# Nanobody mutations at the strand face of a FeoA domain

The binder covers a face of β-strands, with an adjoining proline-rich loop and a helical edge, on a FeoA domain protein from Candidatus Methanollivieraceae. The surface mixes exposed hydrophobic side chains with charged ones.

Target sequence: MTSLNDVEPETTMIVDRIEGDIVIKANLNMVGIFEGVELTVVDTMAPPSKRELYVTTKIGEELVTIGRGLAGKILVS

Starting nanobody (VHH): QVQLQESGGGLVQPGGSLRLSCAASGSTDGILYMGWYRQDPGKGRELVALINVYGRTYYAGSVKGRFTISRDNAKNTVYLEMSSLKPEDTAVYYCNAIVAYNSDLAKRFWGQGTQVTVSS

Predicted starting complex, target first:
């Protein structure tokens, strides 16, 4: 079990646990991330004008992008 | 905020080609992805293609090999080159931008849509 932030691109994982309060879990559930979901890491990048990193995953045929802070609360295996 | 303007839709015969354009304006410095979704009446929007700010592309399986997304960073504009069009490609095509909002979240912005109709 590892943080989503440590997963190599093009690797498919299953969400084991989401750390954090009800608001964090609700925000992730709204974008399709919850325990048992299969996702594939696509890329991690920042906009050219900013330093903050965002992780993009593929869930089914949809791409879901979240900040690295939130991605770090997602534990996968 | 980001505003998106689509153009290039229309009526075309099966096997034909169209080129869609989407220009972004406003606070564009946080853009991570731009691209296209499409929607049939009474259904949800489905991903067609996305391109990230560094040029990496993503396509739905149903359009891979027929559609090509590209971008012009200087103009904050993306293009969808559609070829070998089929009646099943008939839909309203929506430009989409995914924009950094805060350290945890990105926001989606949508254009008003452009109709593509493939009919003999």
């Amino acid at each position: 079990m590892t943080s989503l932030n440590d997963v190599e691109p093009e690797t498919t994982m299953i969400v084991d646990r989401i750390e954090g309060d009800i608001v964090i879990k609700a925000n992730l559930n709204m974008v399709g991330i919850f325990e048992g979901v299969e996702l594939t890491v696509v890329d991690t990048m920042a906009p050219p004008s900013k330093r903050e990193l965002y992780v993009t995953t593929k869930i089914g045929e949809e791409l879901v992008t979240i900040g690295r802070g939130l991605a770090g609360k997602i534990l996968v295996s | 905020q980001v505003q998106l303007q689509e153009s290039g839709g229309g009526l075309v015969q099966p096997g034909g080609s169209l080129r869609l354009s989407c220009a972004a304006s406003g606070s564009t410095d946080g853009i991570l992805y731009m691209g296209w979704y499409r929607q049939d009446p009474g259904k949800g929007r489905e991903l067609v293609a996305l391109i990230n700010v560094y040029g990496r592309t993503y396509y739905a399986g149903s359009v891979k090999g027929r559609f090509t997304i590209s971008r012009d960073n200087a103009k904050n504009t993306v293009y969808l080159e559609m070829s070998s069009l089929k009646p099943e490609d008939t839909a309203v095509y929506y430009c989409n931008a995914i924009v950094a909002y805060n350290s945890d979240l990105a926001k989606r912005f949508w254009g008003q849509g452009t109709q593509v109709t493939v009919s003999s």

Residues are numbered sequentially along each chain, not by an antibody scheme. All interfaces here are computer models, and all binding effects are predictions rather than measurements. Each variant mutates the current lead, initially the starting nanobody, and is compared with it.

## 1. Valine 53 to isoleucine, tyrosine 58 to aspartate

This CDR2 pair is predicted to impair binding. Binder residue 53 shifts from target Pro48 to Met45. Binder Asp58 replaces none of the tyrosine's contacts: packing on target Val42 and Leu63, and a hydrogen bond to Asp43. A carboxylate probably suits this acidic neighborhood poorly, though the two mutations are not separated.

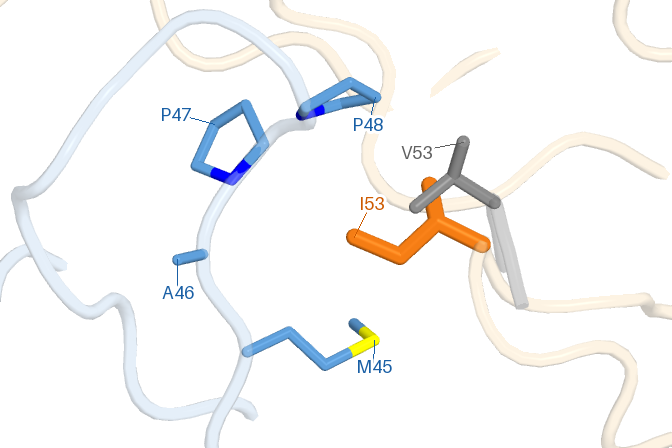
Valine 53 to isoleucine beside target Met45 and Pro48, with the old side chain gray, the new one orange and target residues blue. Here and below, any dashes link polar atoms that lie close in one sampled model; the text counts only contacts that most of the models share.

## 2. Asparagine 52 to serine, tyrosine 58 to arginine

Predicted binding is improved. Binder Arg58 keeps contact with target Val42 and takes over the salt bridge to Glu10 from binder Arg56. Binder Ser52 still rests on target Met45. Both positions give up hydrogen bonds to target Asp43, and binder Tyr33 loses its bonds to Asp43 and Thr56. Charge complementarity may outweigh these losses, but neither mutation is tested alone. Both enter the current lead.

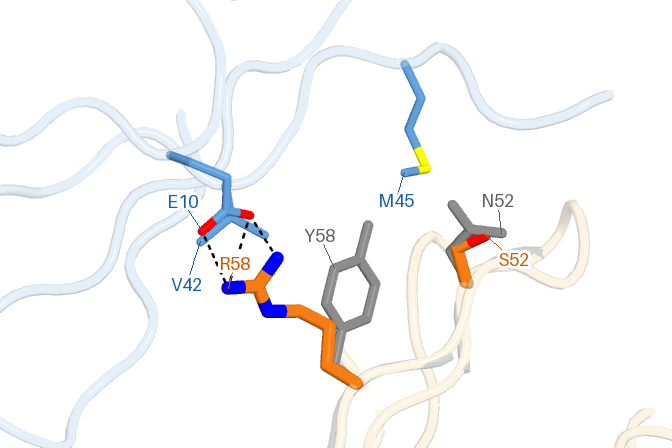
Asparagine 52 to serine and tyrosine 58 to arginine near target Glu10, Val42 and Met45, with the old binder laid onto the new pose.

## 3. Leucine 105 to phenylalanine

The variant is predicted to bind better. In CDR3, the leucine only grazes the target, whereas phenylalanine settles against target Asn27, Val31, Ile66 and Leu70. The larger ring appears to fill a mostly hydrophobic site between helices and strand. It is carried forward.

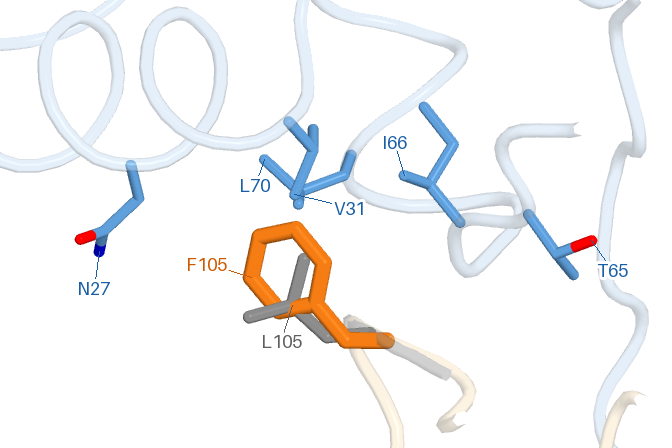
Leucine 105 to phenylalanine among target Asn27, Val31, Thr65, Ile66 and Leu70.

## 4. Isoleucine 31 to valine

Predicted binding is essentially unchanged. Both CDR1 side chains merely brush target Pro47 and Pro48, so removing one carbon probably costs little. The current lead keeps isoleucine.

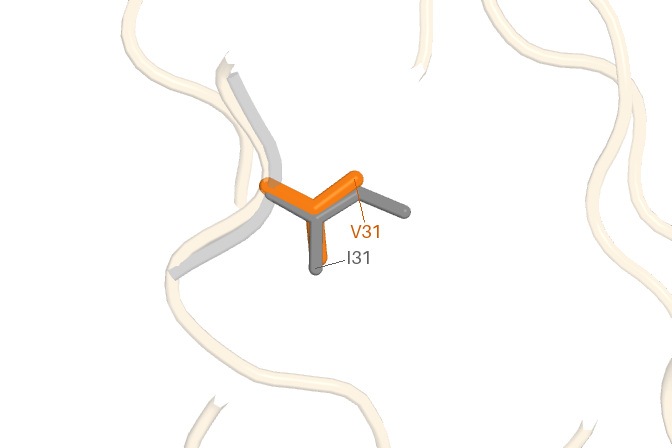
Isoleucine 31 to valine, with no target residue close enough to draw.

## 5. Tyrosine 33 to arginine

This mutation is predicted to impair binding severely. The CDR1 tyrosine lies against target Met45 and Thr56, and with arginine the model finds no reliable placement for the binder. A flexible, charged chain may be a poor substitute for a flat ring here.

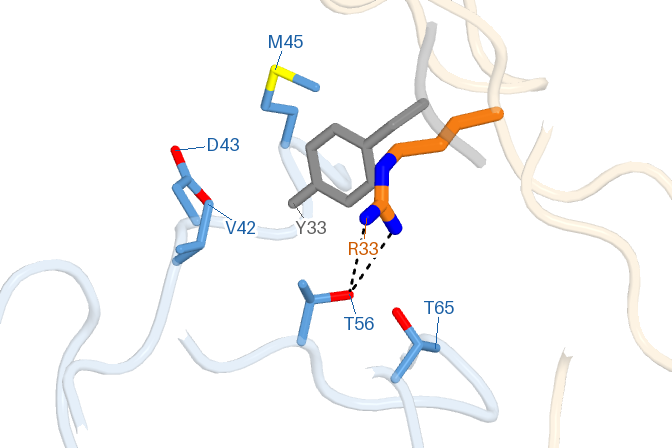
Tyrosine 33 to arginine near target Asp43, Met45 and Thr56.

## 6. Serine 103 to glycine

Predicted binding stays about level. The CDR3 serine has little contact with the target. Glycine takes over a backbone hydrogen bond to target Tyr54 from binder Asn102, while binder Arg108 loses its salt bridge to target Glu62. The serine side chain seems dispensable, but the variant is not adopted.

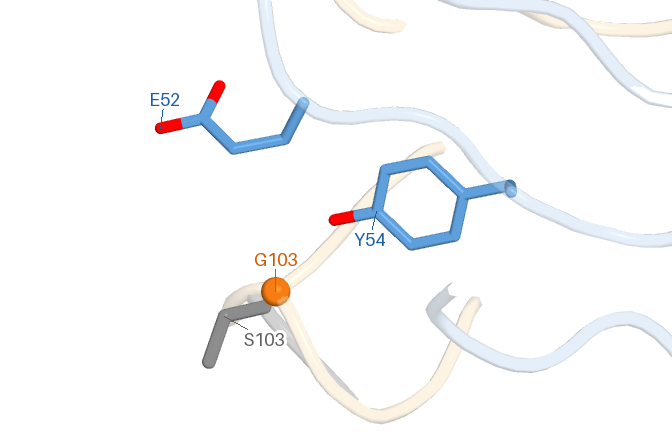
Serine 103 to glycine beside target Glu52 and Tyr54.

## 7. Alanine 100 to serine

Predicted binding is sharply reduced. The CDR3 alanine sits against target Tyr54, and the serine variant cannot be docked with confidence. Burying a hydroxyl at a snug nonpolar contact could be costly, although no dependable structure supports that explanation.

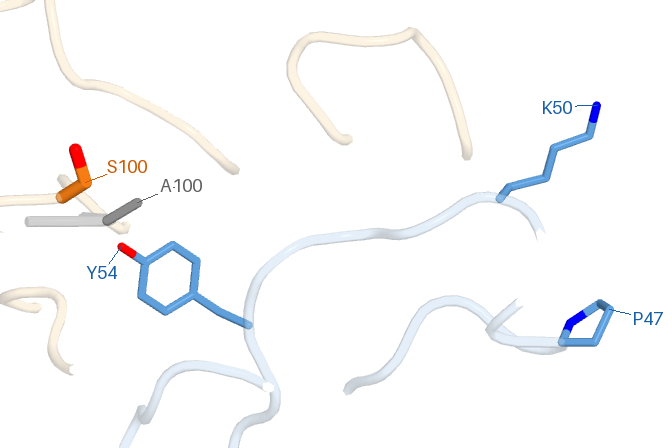
Alanine 100 to serine near target Pro47, Lys50 and Tyr54.

## 8. Leucine 32 to phenylalanine, isoleucine 98 to alanine

The variant is predicted to bind much worse. In CDR1, Phe32 keeps the leucine's contacts with target Met45, Pro47 and Tyr54 but trades Ala46 for Thr65. In CDR3, Ala98 no longer reaches target Leu63 and Thr65 as isoleucine does. The resulting gap, the bulkier ring or both may be responsible.

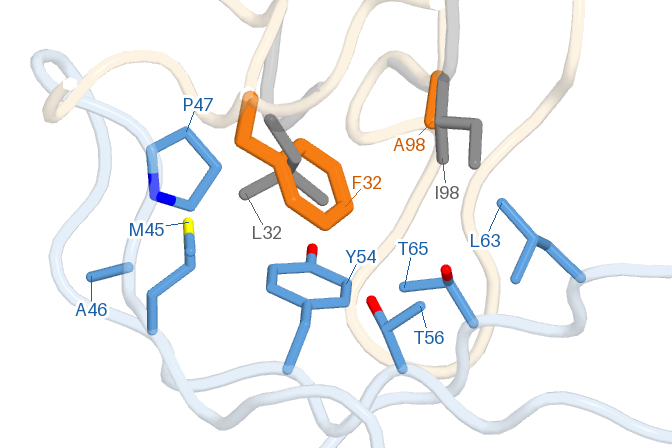
Leucine 32 to phenylalanine and isoleucine 98 to alanine against target Met45, Pro47, Tyr54, Leu63 and Thr65.

## 9. Leucine 32 to aspartate, leucine 50 to asparagine

Together these mutations are predicted to impair binding greatly. Binder Leu32 nestles among target Met45, Ala46, Pro47 and Tyr54, while Leu50 in CDR2 meets target Leu63. The variant yields no trustworthy complex. Polar groups probably shed water at these hydrophobic sites with little in return, but their individual effects are unknown.

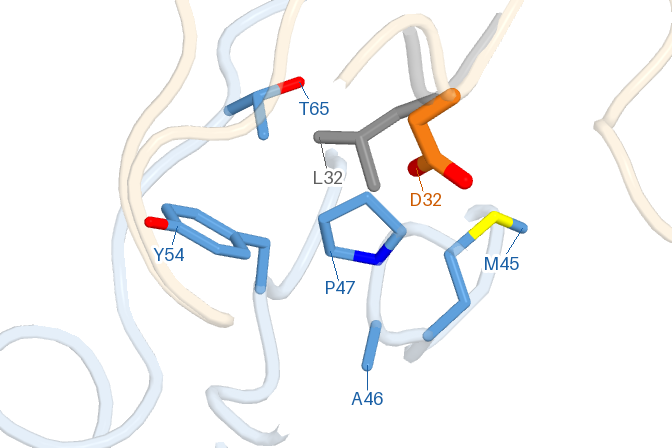
Leucine 32 to aspartate near target Met45, Pro47 and Tyr54, with the variant laid onto the earlier design's pose.

## 10. Asparagine 102 to glutamate

Predicted binding is about the same. The CDR3 asparagine bonds to target Tyr54 through its backbone, whereas glutamate only skims target Lys50 and Tyr54, forming no salt bridge. Binder Ser103 picks up the backbone bond and Ala100 reaches target Pro47, which may compensate. Asparagine stays.

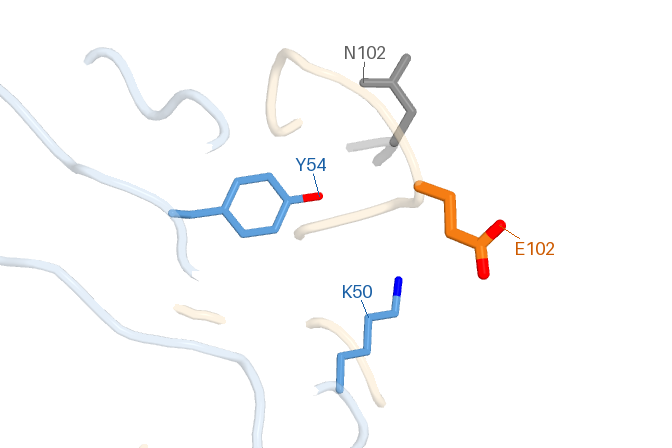
Asparagine 102 to glutamate beside target Lys50 and Tyr54.

## 11. Tyrosine 54 to leucine, alanine 100 to methionine

A large reduction in binding is predicted. The binder's Tyr54, in CDR2, packs against target Met45 and Pro48 and hydrogen-bonds to the Ala46 backbone; leucine keeps only a glancing contact with Met45. Binder Met100 still meets the target's Tyr54. Binder Asp29, Leu32 and Val53 also lose contacts with the proline-rich loop, suggesting that the missing ring, crowding by methionine or both loosen the fit.

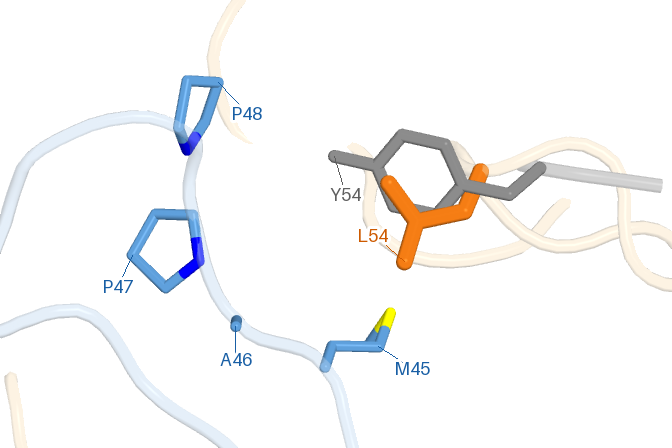
Tyrosine 54 to leucine beside target Met45, Ala46, Pro47 and Pro48.

## 12. Asparagine 102 to leucine

The variant is predicted to bind worse. The backbone bond to target Tyr54 survives, but binder Phe105 loses target Val31 and Ile66, and binder Ala106 loses its backbone bond to target Thr65. Since glutamate is tolerated here, the cause may be a leucine-specific shift in CDR3 rather than the loss of asparagine.

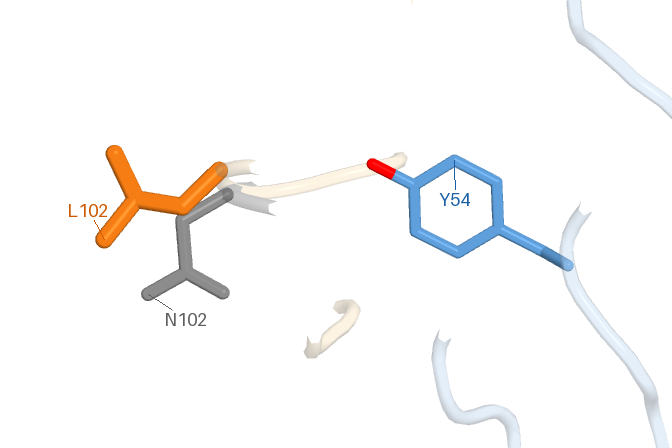
Asparagine 102 to leucine beside target Tyr54.

## 13. Tyrosine 33 to phenylalanine

Predicted binding is strongly reduced. Only a hydroxyl is removed, yet the model no longer positions the binder reliably. In the current lead, the tyrosine packs against target Met45 and Thr56 without a steady hydrogen bond, so its contacts do not explain the drop. A ring alone appears insufficient.

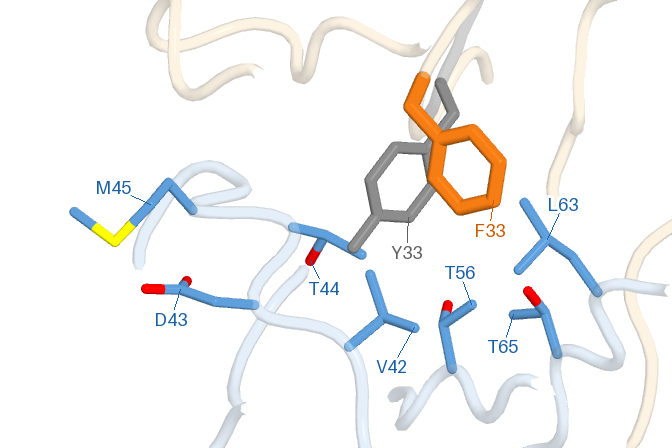
Tyrosine 33 to phenylalanine near target Asp43, Met45, Thr56 and Leu63.

## 14. Glycine 30 to aspartate, asparagine 102 to threonine

This pair is predicted to improve binding. Where the CDR1 glycine scarcely meets the target, Asp30 adds a hydrogen bond to target Ser49 and a salt bridge to Lys50. Binder Thr102 preserves the backbone bond to target Tyr54. Elsewhere, binder Tyr54 loses target Pro48, and binder Ala106 loses its bond to target Thr65. The new charge pair is a plausible contributor, but neither mutation is isolated. Both join the current lead.

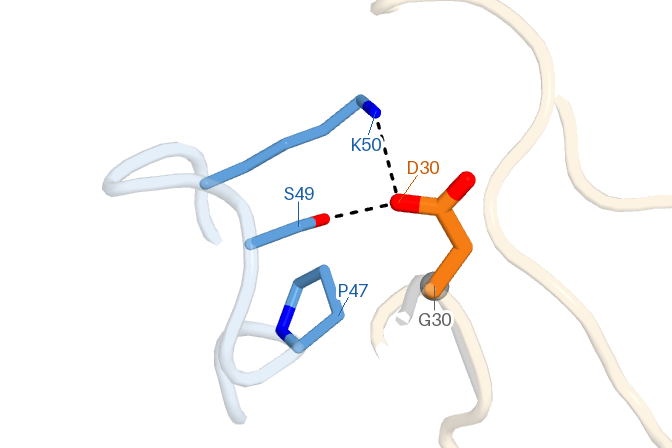
Glycine 30 to aspartate beside target Pro47, Ser49 and Lys50.

## 15. Isoleucine 31 to tyrosine, arginine 108 to histidine

The variant is predicted to bind far worse. Binder Tyr31 makes only a faint contact with target Pro48, and His108 in CDR3 keeps arginine's hydrogen bond to the target Leu63 backbone. Binder Ala106 regains its bond to target Thr65, but binder Asp29 and Leu47 lose backbone bonds to target Ser49 and Glu61. These losses suggest a shifted fit, without showing which mutation causes it.

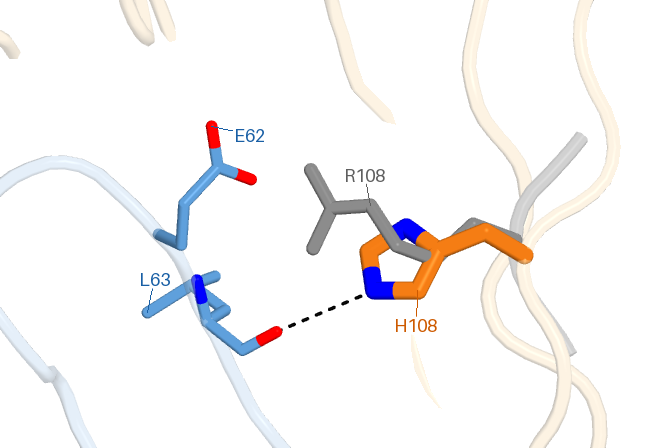
Arginine 108 to histidine beside target Glu62 and Leu63.

## 16. Tyrosine 33 to histidine, arginine 108 to methionine

Predicted binding is roughly unchanged. Binder His33 keeps the packing on target Met45 and Thr56 and adds a hydrogen bond to Asp43, while binder Met108 loses the bond to the target Leu63 backbone. Binder Ala106 regains its bond to target Thr65, but binder Arg56 loses a salt bridge to target Asp43, and binder Arg58 approaches the like-charged target Lys58. Gains and losses may cancel. The variant is not kept, but it hints that position 33 accepts rings bearing a polar group.

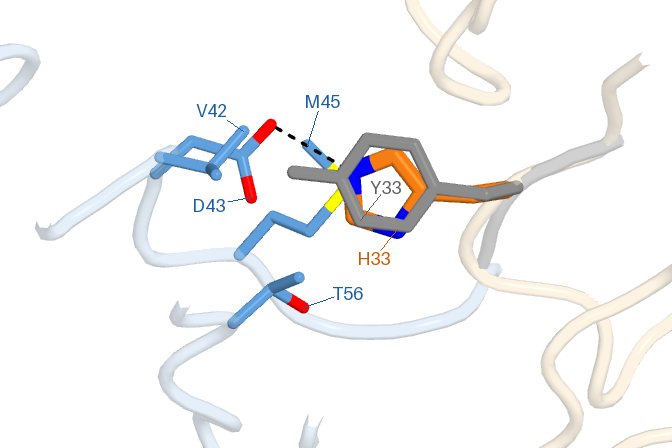
Tyrosine 33 to histidine near target Val42, Asp43, Met45 and Thr56.

## 17. Arginine 108 to histidine

Predicted binding is improved. Histidine retains the hydrogen bond to the target Leu63 backbone and also packs against that residue, a combination that may suit this strand. Binder Leu47 gains contact with target Lys58, and binder Ala106 recovers its backbone bond to target Thr65. Histidine is carried forward. This result points to Tyr31, alone or in combination, as the liability in variant 15.

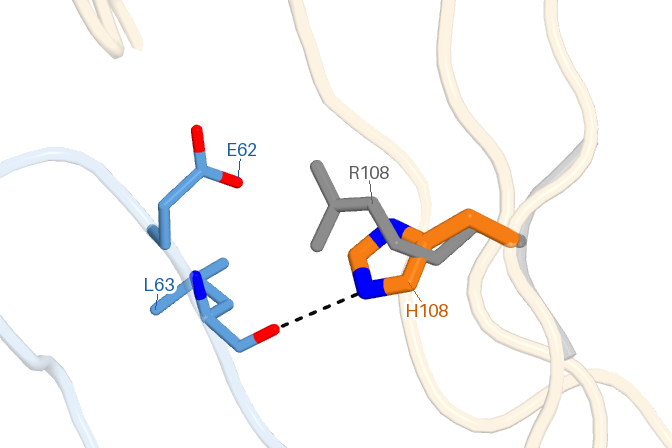
Arginine 108 to histidine next to target Glu62 and Leu63.

## The resulting design

Variant 17 is the best design overall, with a confidently modelled interface and much better predicted binding than the starting nanobody. It carries Asp30, Ser52, Arg58, Thr102, Phe105 and His108.

Final sequence: QVQLQESGGGLVQPGGSLRLSCAASGSTDDILYMGWYRQDPGKGRELVALISVYGRTRYAGSVKGRFTISRDNAKNTVYLEMSSLKPEDTAVYYCNAIVAYTSDFAKHFWGQGTQVTVSS

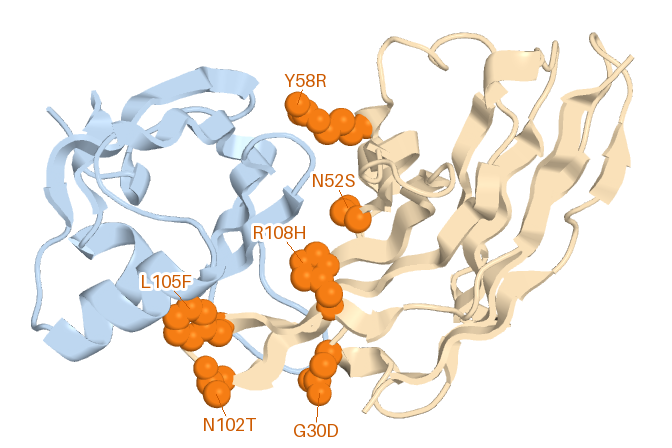
The whole final complex, with the target pale blue, the binder pale orange and side chains that differ from the start shown as orange spheres.

## What this target wants

The predictions favor a closely fitted, largely nonpolar center. Binder Leu32 and Ala100 meet target Pro47 and Tyr54, while binder Leu50 and Ile98 cover target Leu63. Binder position 33 favors a ring with a polar group over target Met45 and Thr56, and binder Tyr54 offers both packing and a hydrogen bond at the start of the proline-rich loop. The clearest single gains come from phenylalanine at 105, against the helical edge, and histidine at 108, against target Leu63.

Around that center, the models favor complementary charges: binder Asp30 by target Lys50, and binder Arg56 and Arg58 by target Asp43 and Glu10. CDR3 also bonds through its backbone to target Tyr54, Thr65 and Gly67.

The predictions argue against arginine or phenylalanine at binder position 33, serine at 100, leucine at 102 and probably tyrosine at 31. Paired mutations raise more tentative warnings about aspartate at 58 and about changing the size or polarity of Leu32, Leu50, Tyr54, Ile98 and Ala100.